Target, an ASCH domain-containing protein from an unclassified *Rhodanobacter*, possibly one domain of a longer chain: MSTKSARIDYLAAALSAQFPARSVTRTFRMHTERPDSELEPGLFTVLGNGVADYPYEHSDYGPGLDAPAQTELGALRLIVTGQIKLAEGTEGAQVEAAEFDMLADLEAFANAAIGDDKLVTLRLLNARQSAQLDAPYGWIHTEWLLPLLEE
Starting binder, a nanobody numbered sequentially from its first residue: QVQLAESGGGLVQAGGSLRLSCAASGRTSGLYAMGWFRQAPGKERDFVAGIKLSDGSTYYADSVKGRFTITRDNYKNTLYLQMDSLKPEDTAVYYCKGYVLIDGGVRARLVWGQGTLVTVSS

This is the structural model for those sequences.
């Protein structure tokens, strides 16, 4: 298993440990392919989304002499989706509130990451939500950067 | 380079208070998060409290919530830990830790201070 995949697995496990009432998975499926037991408490899916481009610029050690191999690894880009199903007849604003609750959990996760060297650099880049189009189903789509922490 | 220097440790009676300081110096422009850790003799280093410098959000270990307060002086690049209602279990060497974004923010480096001893007598 690659080092990048292991970092994503670690994040998913930490997220699951912090929010045991919710479901966490590494494989995205459409809500029609998910059991209600996963959707009703809110389901997070953690996905790789490539790497950030490395700036190729000066090093503190001079041109080309001490460029470590790790300077080319860059930061992981990640997606964390949330999916939720509320009771039939739930209004779109109630779905929207539940989506914000999932986002607040992800923000709390990122704050708690201050105590974990493997996750401390996690940074939210943006978040989008369903715009009430699928009530009683809700979803969020969040994009993250996870810089590599040098020892 | 960033350097961290702790001060304010000492001997205090149980129930007392103490305020630790951590001064950050050097190339602090990339400093993005700071925190306090502590290590009691024969134990691993434990997280105490942390702060993100971008938005001021804070996080505390359960063992210190409500007793310790982390704050930052934006003008002096100094991190503080106010420790109230101290217990003998809080006896440890306290370390300041910093996280510095480098290479345009795609990598990060950690920095430790030297530590300051806090002893809480019963």
């Amino acid at each position: 298993m690659s080092t990048k995949s292991a970092r994503i697995d670690y994040l998913a496990a930490a997220l699951s440990a912090q929010f045991p009432a919710r479901s966490v998975t590494r494989t995205f499926r459409m809500h029609t392919e998910r059991p209600d037991s996963e959707l009703e408490p809110g389901l997070f899916t953690v996905l790789g989304n490539g790497v950030a481009d490395y700036p190729y610029e000066h090093s503190d050690y001079g041109p080309g002499l001490d460029a470590p191999a790790q300077t080319e690894l860059g930061a992981l880009r990640l997606i964390v989706t949330g999916q939720i199903k509320l009771a039939e007849g739930t209004e779109g604003a109630q779905v929207e509130a539940a989506e914000f609750d999932m986002l607040a959990d992800l923000e709390a996760f990122a704050n708690a990451a201050i105590g974990d060297d493997k996750l401390v650099t996690l940074r939210l880049l943006n978040a989008r939500q369903s715009a009430q189009l699928d009530a009683p189903y809700g979803w969020i789509h969040t994009e993250w950067l996870l810089p590599l922490l040098e020892e | 380079q960033v350097q961290l220097a702790e001060s304010g440790g000492g001997l205090v009676q149980a129930g007392g208070s103490l305020r630790l300081s951590c001064a950050a110096s050097g190339r602090t422009s990339g400093l993005y998060a700071m925190g306090w850790f502590r290590q009691a003799p024969g134990k691993e280093r434990d997280f105490v409290a942390g702060i993100k410098l971008s938005d001021g959000s804070t996080y505390y270990a359960d063992s210190v919530k409500g007793r310790f307060t982390i704050t930052r002086d934006n003008y002096k690049n100094t991190l503080y830990l106010q420790m109230d209602s101290l217990k003998p279990e809080d006896t440890a060497v306290y370390y300041c830790k910093g996280y510095v974004l480098i290479d345009g923010g795609v990598r990060a480096r950690l920095v430790w201070g030297q530590g300051t001893l806090v002893t809480v007598s019963s």

The nanobody sits on a surface of the target that combines greasy and acidic patches. Ala110 to Gly115 of the target form a helical stretch that meets the binder's second binding loop (CDR2) and framework residue Phe47. Beside it lie Asp117 and Val120, then a strand edge around Leu148, with Glu150 close by. The long third loop (CDR3) covers this second region. Its Val106 and Ala108 pair with the strand backbone to backbone, while Lys97, Arg107 and Arg109 form salt bridges with target acids. Both the structures and the verdicts on binding discussed here are computed, the verdicts being read from modelled complexes and the apparent quality of their interfaces; none is a laboratory measurement. Each variant is compared with the baseline, the best design so far.

The first variant carries the mutation Arg109 to Leu in CDR3. In the baseline, Arg109 forms a salt bridge with Glu150 of the target. With Leu109 in place, binding to the target is predicted to be weaker than for the baseline, which therefore stands. Leu109 still lies against Glu150, but an uncharged side chain cannot form a salt bridge, and this loss probably accounts for the drop.

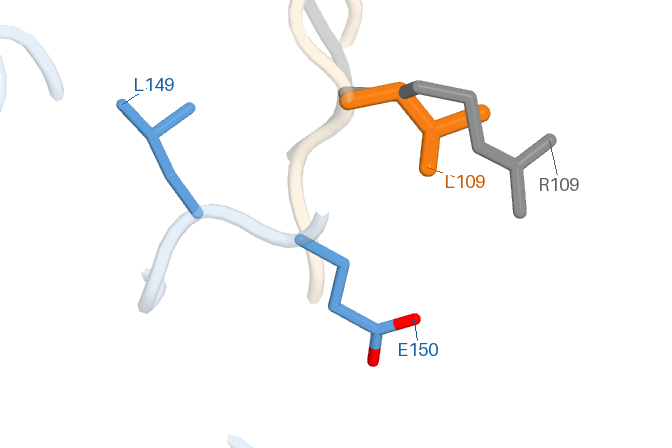
Close-up of Arg109 to Leu, with the old side chain in gray, the new one in orange and the target's residues, Leu149 and Glu150, in blue. These views use one predicted model apiece and draw its polar contacts as dashes; a bond that most other predictions lack is treated as absent in the text.

The next variant changes Tyr99 to Leu, also in CDR3. Tyr99 hydrogen-bonds to the target's Asp117 and packs against Val120. The binder bearing Leu99 is predicted to stick to the target about as well as the baseline, and the mutation is not carried forward. Leu99 gives up the hydrogen bond but packs on both Val120 and Thr121. The added greasy contact may offset the lost polar one.

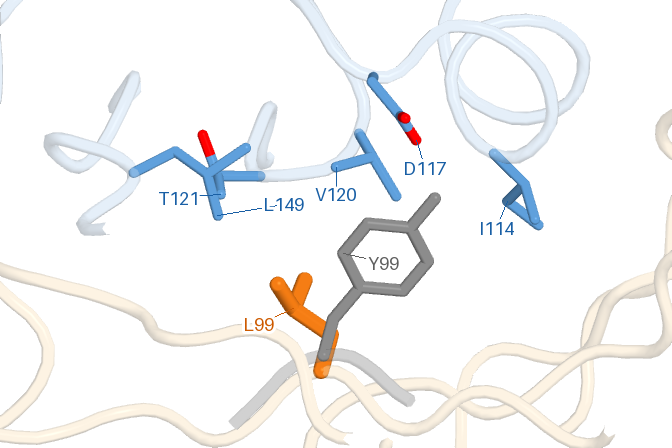
Close-up of Tyr99 to Leu, with target residues Ile114, Asp117, Val120, Thr121 and Leu149.

Four mutations come together in the following variant: Tyr32 to His in CDR1, and Tyr99 to Asp, Asp103 to Leu and Gly105 to Arg in CDR3. Tyr32 lightly touches Val120, Thr121 and Leu122 of the target; Tyr99 has the contacts just described; Asp103 lies near Glu150, a residue of like charge; and Gly105 grazes Leu145 and Pro147. The short version for this set is that binding is likely much worse, and the baseline is kept. The model does not settle on a dependable placement, so no new contacts can be read. Asp99 would put a negative charge near Asp117, a plausible source of repulsion, but the four effects cannot be separated.

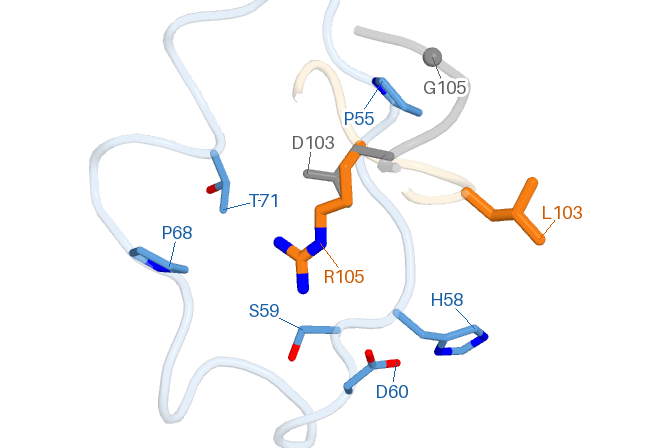
Close-up of Asp103 to Leu and Gly105 to Arg, laid onto the baseline's pose, with target residues Pro55, His58, Ser59, Asp60, Pro68 and Thr71.

Another fourfold variant combines Arg27 to Lys and Tyr32 to Phe in CDR1 with Tyr99 to Phe and Gly105 to Asn in CDR3. Arg27 has no lasting contact with the target, while the other three positions touch it as before. What this set does, basically, is reduce predicted binding, so the baseline remains. The variant's pose is too uncertain to interpret. Phe99 lacks the hydroxyl needed for the tyrosine's hydrogen bond to Asp117, yet Leu99 also lacks it at little predicted cost, so that loss alone is a poor explanation.

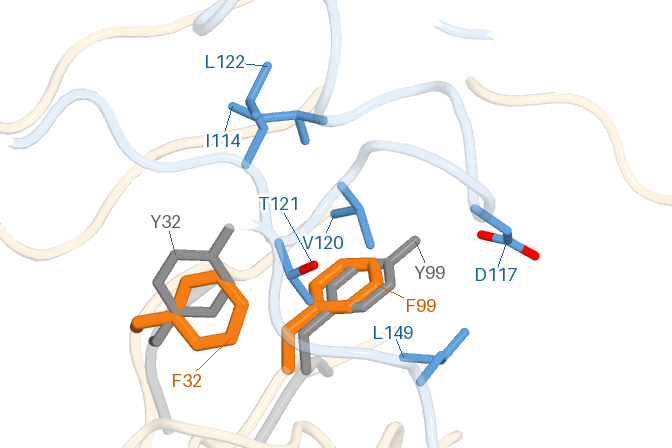
Close-up of Tyr99 to Phe and Tyr32 to Phe, with target residues Ile114, Asp117, Val120, Thr121, Leu122 and Leu149.

A single mutation follows, Leu101 to Phe in CDR3, where the leucine only brushes the target's Arg123. Carrying Phe101, the binder forms a modelled interaction with the target that is weaker than that of the baseline, and the leucine stays. The larger ring does pack on Arg123, while Tyr59 of the binder loses its contact with Asn111. These changes do not clearly explain the result, though the extra bulk may be hard to accommodate.

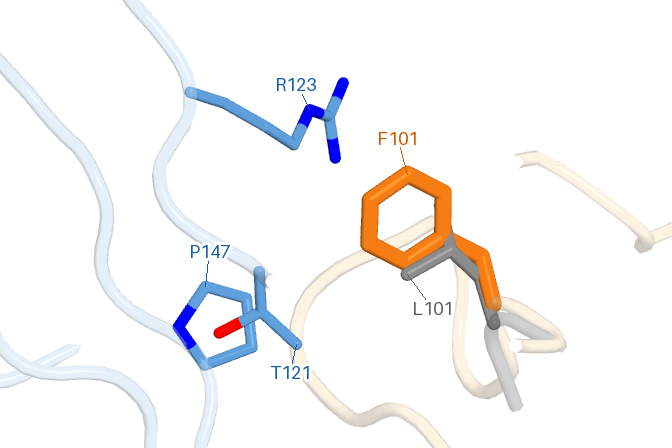
Close-up of Leu101 to Phe, with target residues Thr121, Arg123 and Pro147.

In CDR2, Gly50 to Asp alters a residue that lightly touches the target's Ile114. Asp50 within the binding region strongly disfavors binding to the target, according to the prediction, and is not kept. The modelled placement is unreliable, so its contacts are left aside. A likely reason is that the mutation brings both size and negative charge to a small, uncharged position beside a greasy isoleucine.

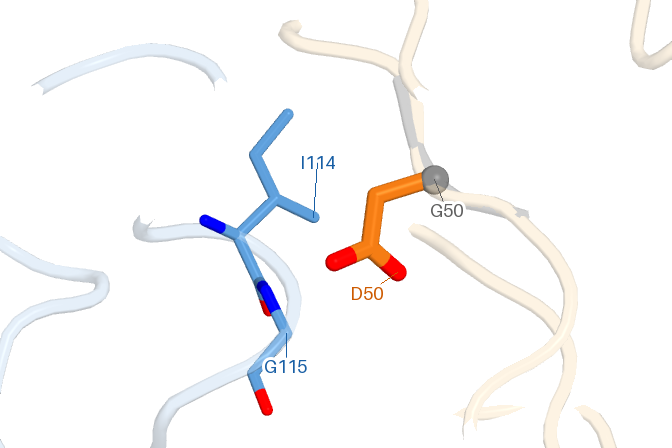
Close-up of Gly50 to Asp, laid onto the baseline's pose, with target residues Ile114 and Gly115.

Leu101 to Phe returns in the next variant, now paired with Gly105 to Ile. In the baseline, these CDR3 residues only graze the target, Leu101 at Arg123 and Gly105 at Leu145 and Pro147. With both mutations in place, binding is predicted to be weaker than for the baseline, which is retained. Phe101 now packs on Thr121, Arg123 and Pro147, Ile105 packs on Leu145, and Val106 gains a contact with Asp53. The contacts improve on paper, so they do not explain the loss; nor can Ile105 be judged apart from Phe101.

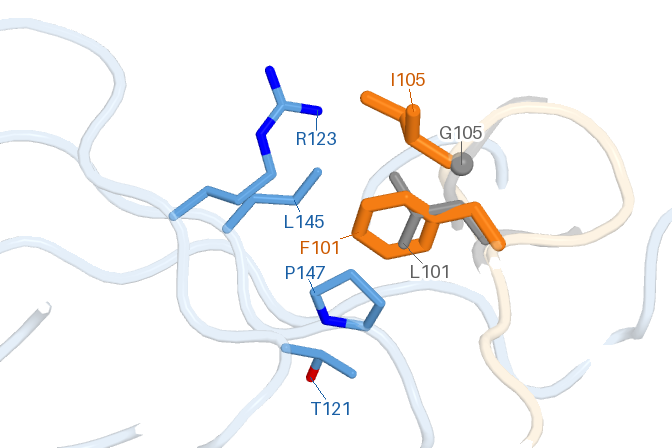
Close-up of Gly105 to Ile and Leu101 to Phe, with target residues Thr121, Arg123, Leu145 and Pro147.

The next variant replaces two basic CDR3 residues, with Lys97 to Asn and Arg107 to Trp. Lys97 forms a salt bridge with the target's Asp117, and Arg107 both pairs with and packs on Glu150. The binder bearing this pair is predicted to stick to the target far worse than the baseline, so both basic residues stay. No trustworthy set of new contacts emerges. Neither Asn nor Trp carries a positive charge to answer these acids, which probably contributes, although the shares of the two mutations remain unknown.

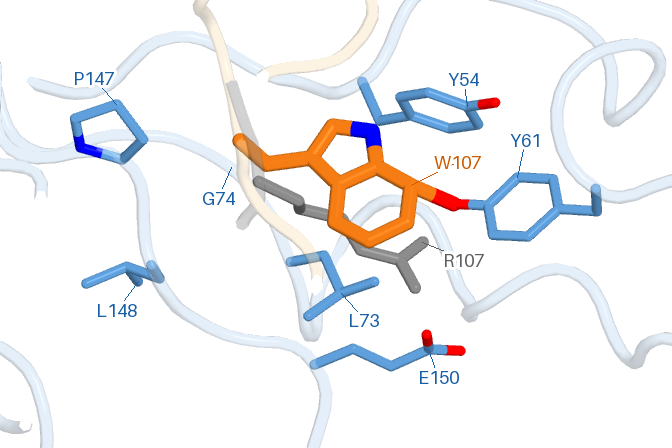
Close-up of Arg107 to Trp, with target residues Tyr54, Tyr61, Leu73, Gly74, Pro147, Leu148 and Glu150.

Two other CDR3 positions change next, Asp103 to Gly and Val106 to Tyr. Asp103 lies near the like-charged Glu150, while Val106 packs on Tyr54 and Ala75 of the target and pairs through its backbone with Leu148. The short version for this pair is likely better binding, and the variant becomes the new baseline. Tyr106 reaches Ala52, Asp53, Tyr54, Ala75 and Leu145, and Gly103 makes a backbone hydrogen bond to Asp60. Arg107 also gains a salt bridge with Asp53. The larger aromatic surface at 106 is a reasonable explanation, but relief from the acid at 103 may help too.

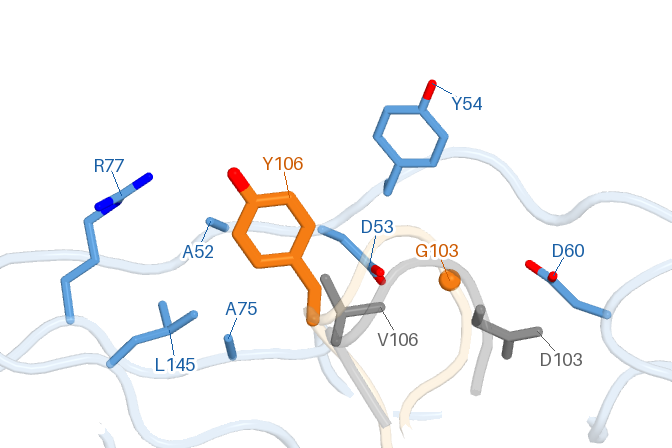
Close-up of Val106 to Tyr and Asp103 to Gly, with target residues Ala52, Asp53, Tyr54, Asp60, Ala75, Arg77 and Leu145.

Back in CDR2, Ser54 to Asp is combined with Ser57 to Ala. In the new baseline, Ser54 has no lasting contact with the target, and Ser57 only skims Asn111 and Ile114. What the pair does, basically, is leave predicted binding as it was, and the serines are retained. Asp54 still makes no steady contact, and Ala57 touches the same two residues as lightly as before. Little changes at the interface, consistent with the flat outcome.

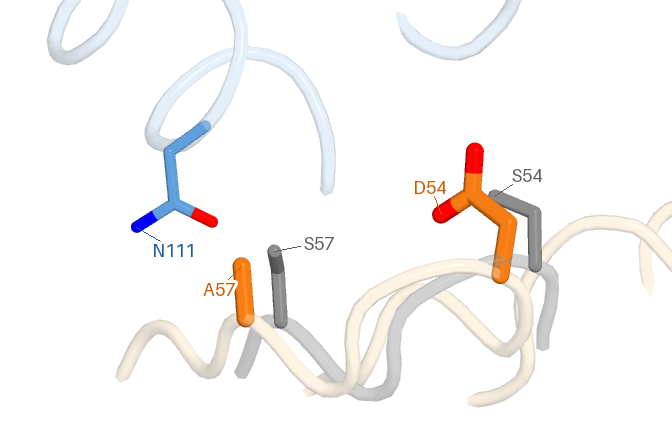
Close-up of Ser57 to Ala and Ser54 to Asp, with target residue Asn111.

A broader variant brings Tyr32 to Leu, Gly103 to Tyr, Tyr106 to Gln and Arg107 to Glu. Tyr32 now packs on the target's Thr121 and Arg123, and its side chain hydrogen-bonds to the backbone of Leu122. Gly103 and Tyr106 hold the contacts gained above, and Arg107 bridges Asp53 and Glu150 while also touching Tyr56, Glu72 and Gly74. Carrying all four mutations, the binder forms a predicted interaction that is far weaker than that of the baseline, which is unchanged. The variant cannot be placed with confidence. Glu107 would set a negative charge among target acids, a likely handicap, but not one isolated here.

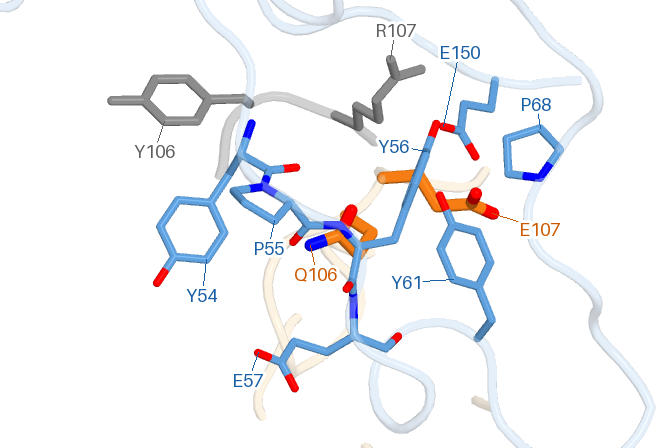
Close-up of Tyr106 to Gln and Arg107 to Glu, laid onto the baseline's pose, with target residues Tyr54, Pro55, Tyr56, Glu57, Tyr61, Pro68 and Glu150.

Tyr106 to Asp then tests position 106 alone, where the tyrosine packs across Ala52, Asp53, Tyr54, Ala75 and Leu145 and pairs by backbone with Ala75 and Leu148. Asp106 within the binding region greatly disfavors binding in the model, so Tyr106 stays. Only packing on Tyr54 remains at this position, and Arg107 loses its salt bridge with Asp53. A small, negatively charged side chain probably suits this partly greasy site poorly, especially with Asp53 nearby.

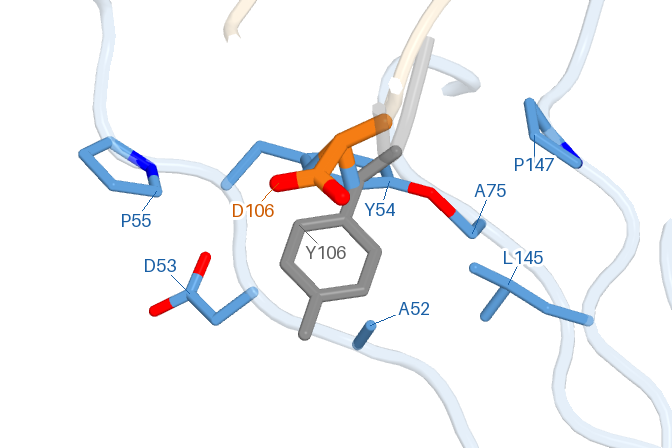
Close-up of Tyr106 to Asp, with target residues Ala52, Asp53, Tyr54, Pro55, Ala75, Leu145 and Pro147.

The same residue is next changed from Tyr106 to Phe, starting from the same set of contacts. With Phe106 in place, binding is predicted to be about the same as for the baseline, and the tyrosine is kept. Phe106 packs on the same five target residues and retains the backbone pairing with Leu148, though not with Ala75. The aromatic ring appears to matter more here than the hydroxyl.

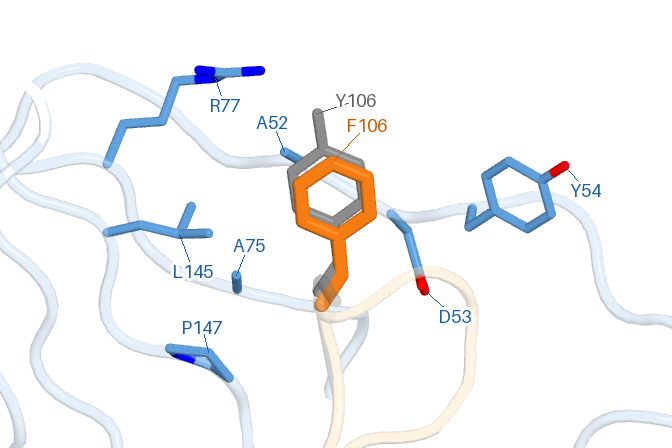
Close-up of Tyr106 to Phe, with target residues Ala52, Asp53, Tyr54, Ala75, Arg77, Leu145 and Pro147.

In CDR1, Tyr32 to Arg replaces a residue that packs on Thr121 and Arg123 and whose side chain hydrogen-bonds to the backbone of Leu122. The binder bearing Arg32 is predicted to stick to the target far worse than the baseline, and the mutation is dropped. Arg32 makes no lasting contact, and the hydrogen bonds from Lys52 to the backbone of Ala110 and from Tyr99 to Asp117 disappear as well. Placing a positive charge near the target's Arg123 is a likely part of the problem.

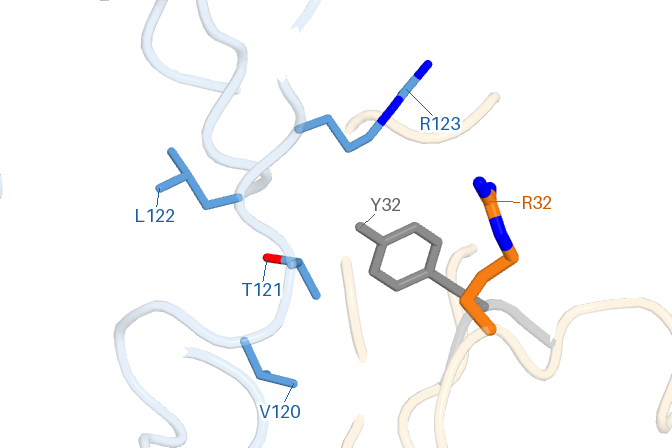
Close-up of Tyr32 to Arg, with target residues Val120, Thr121, Leu122 and Arg123.

Near the end of CDR3, Leu110 to Arg alters a side chain that packs on the target's Leu149. The short version for Arg110 is likely better binding, and this variant becomes the baseline. Arg110 keeps the packing on Leu149 and adds salt bridges with Asp117 and Glu151. As the only mutation made, it can be credited with the predicted gain, most plausibly because its positive charge suits these acids.

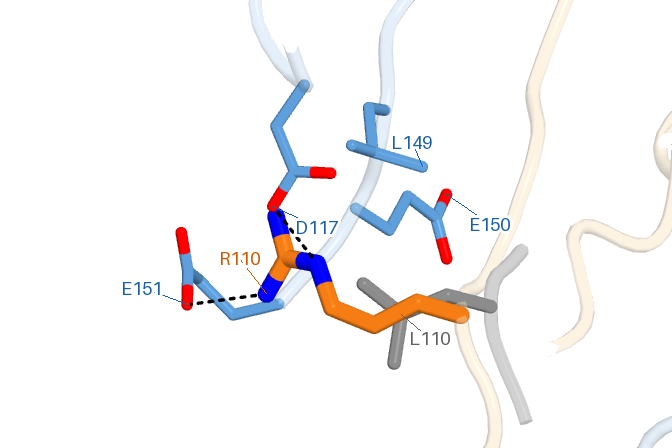
Close-up of Leu110 to Arg, with target residues Asp117, Leu149, Glu150 and Glu151.

With Arg110 in the baseline, four CDR3 mutations are combined: Leu101 to Ser, Gly103 to Asp, Tyr106 to Trp and Arg107 to Glu. Leu101 and Gly103 touch the target only lightly, at Arg123 and Tyr54. Tyr106 keeps its broad packing, and Arg107 pairs with Glu150 and hydrogen-bonds through its side chain to the backbone of Glu72. What this set does, basically, is sharply reduce predicted binding, leaving the baseline in place. Its pose is not dependable. Two new acids near an acidic surface are a probable burden, while Trp106 cannot be judged separately.

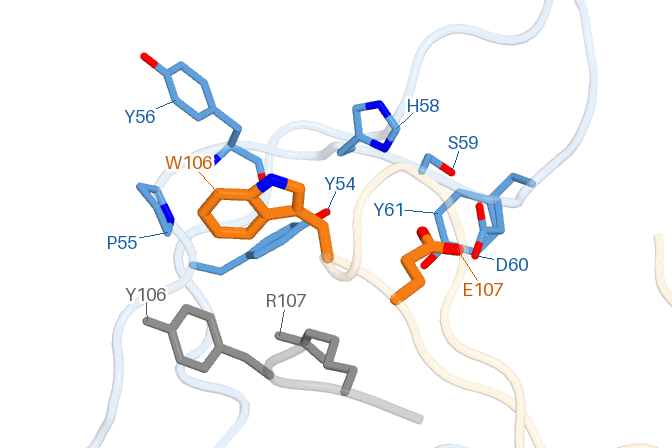
Close-up of Tyr106 to Trp and Arg107 to Glu, laid onto the baseline's pose, with target residues Tyr54, Pro55, Tyr56, His58, Ser59, Asp60 and Tyr61.

The mutations then move to the first two loops: Gly30 to Ser, Tyr32 to Met, Lys52 to Arg and Asp55 to Asn. Gly30 and Asp55 make no steady contact. Tyr32 packs on Thr121 and hydrogen-bonds to the backbone of Leu122, while Lys52 packs on Ile114 and hydrogen-bonds to the backbone of Ala110. Carrying all four, the binder forms a modelled interaction that is stronger than that of the baseline, and it becomes the new baseline. Met32 keeps the packing on Thr121 but not the hydrogen bond. Arg52 keeps both of the lysine's contacts and adds a hydrogen bond to the backbone of Val120, an extra polar contact that may help. The gain still belongs to the set.

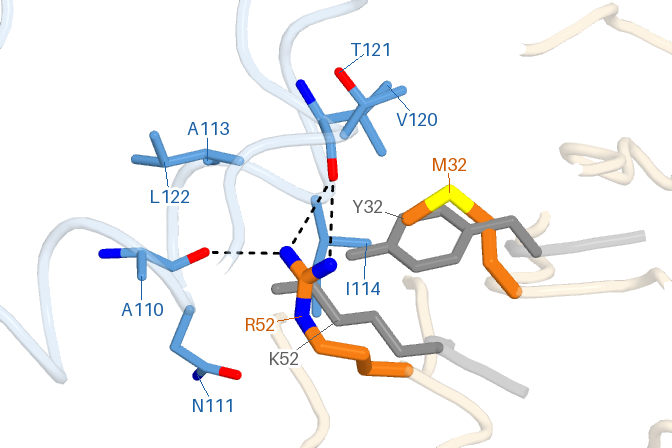
Close-up of Lys52 to Arg and Tyr32 to Met, with target residues Ala110, Asn111, Ala113, Ile114, Val120, Thr121 and Leu122.

The last variant joins Tyr59 to Met in CDR2 with Gly103 to Tyr, Gly105 to Val and Ala108 to Trp in CDR3. Tyr59 packs on Asn111, Ala112 and Ile114; Gly103 makes a backbone hydrogen bond to Asp60; Gly105 grazes Leu145 and Pro147; and Ala108 packs on Leu149 while pairing by backbone with Leu148 and Glu150. Together these mutations disfavor binding in the prediction, so the baseline stands. Trp108 gains packing on Val120, Thr121 and Pro147, and Tyr103 on Tyr54 and Pro68, but Met59 loses Asn111 and Met32 loses Thr121. This mixture of gains and losses does not explain the outcome or single out a cause.

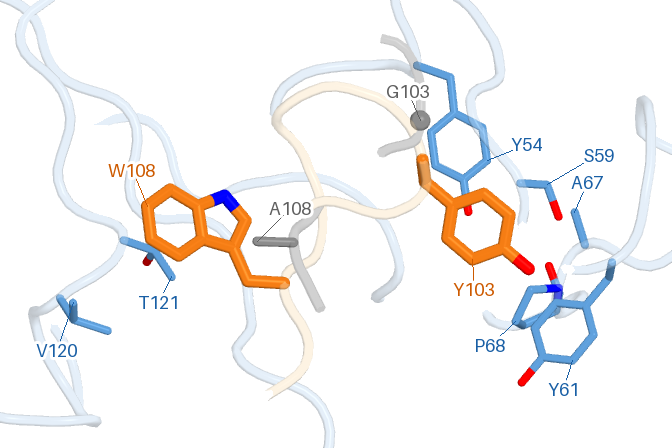
Close-up of Ala108 to Trp and Gly103 to Tyr, with target residues Tyr54, Ser59, Tyr61, Ala67, Pro68, Val120 and Thr121.

The overall best is therefore the variant with Ser30, Met32, Arg52, Asn55, Gly103, Tyr106 and Arg110, whose predicted binding is far better than that of the starting design.

Final binder: QVQLAESGGGLVQAGGSLRLSCAASGRTSSLMAMGWFRQAPGKERDFVAGIRLSNGSTYYADSVKGRFTITRDNYKNTLYLQMDSLKPEDTAVYYCKGYVLIGGGYRARRVWGQGTLVTVSS

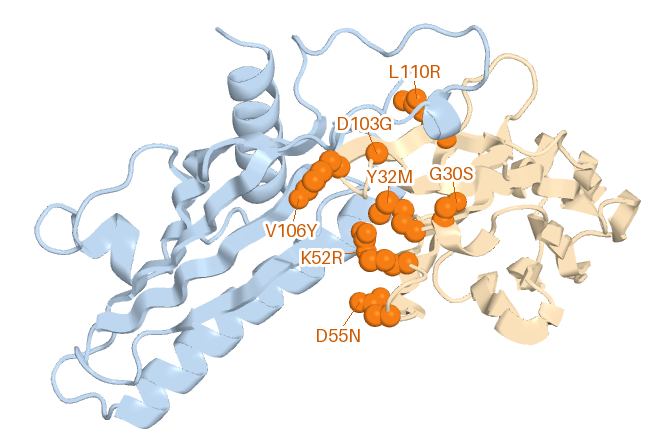
The whole final complex, with the target in pale blue, the binder in pale orange and the side chains that differ from the start shown as orange spheres.

Taken together, the predictions favor a binder that brings positive charge to the target's acids and an aromatic ring to the surface around Tyr54, Ala75 and Leu145. The evidence is clearest for arginine at 109, facing Glu150, and at 110, near Asp117 and Glu151, because each was tested alone. Lys97 and Arg107 appear to serve the same purpose, but they were replaced only in combinations. Position 106 favors tyrosine or phenylalanine; aspartate is strongly disfavored, and glutamine and tryptophan remain unresolved.

Around the helical stretch, Gly50 is best left small and uncharged, while Arg52 is a promising but unisolated choice. Position 32 seems to need a side chain that packs on Thr121 without adding positive charge: arginine fares badly alone, whereas methionine appears in a successful set. Position 99 accepts tyrosine or leucine, and changes at 54 and 57 matter little when made together. Leu101 is preferable to phenylalanine. Glycine at 103 and 105 is a cautious preference, since their replacements were never tested alone. Above all, the predictions advise against placing acids beside the target's own acids, and against assuming that more contacts mean stronger binding.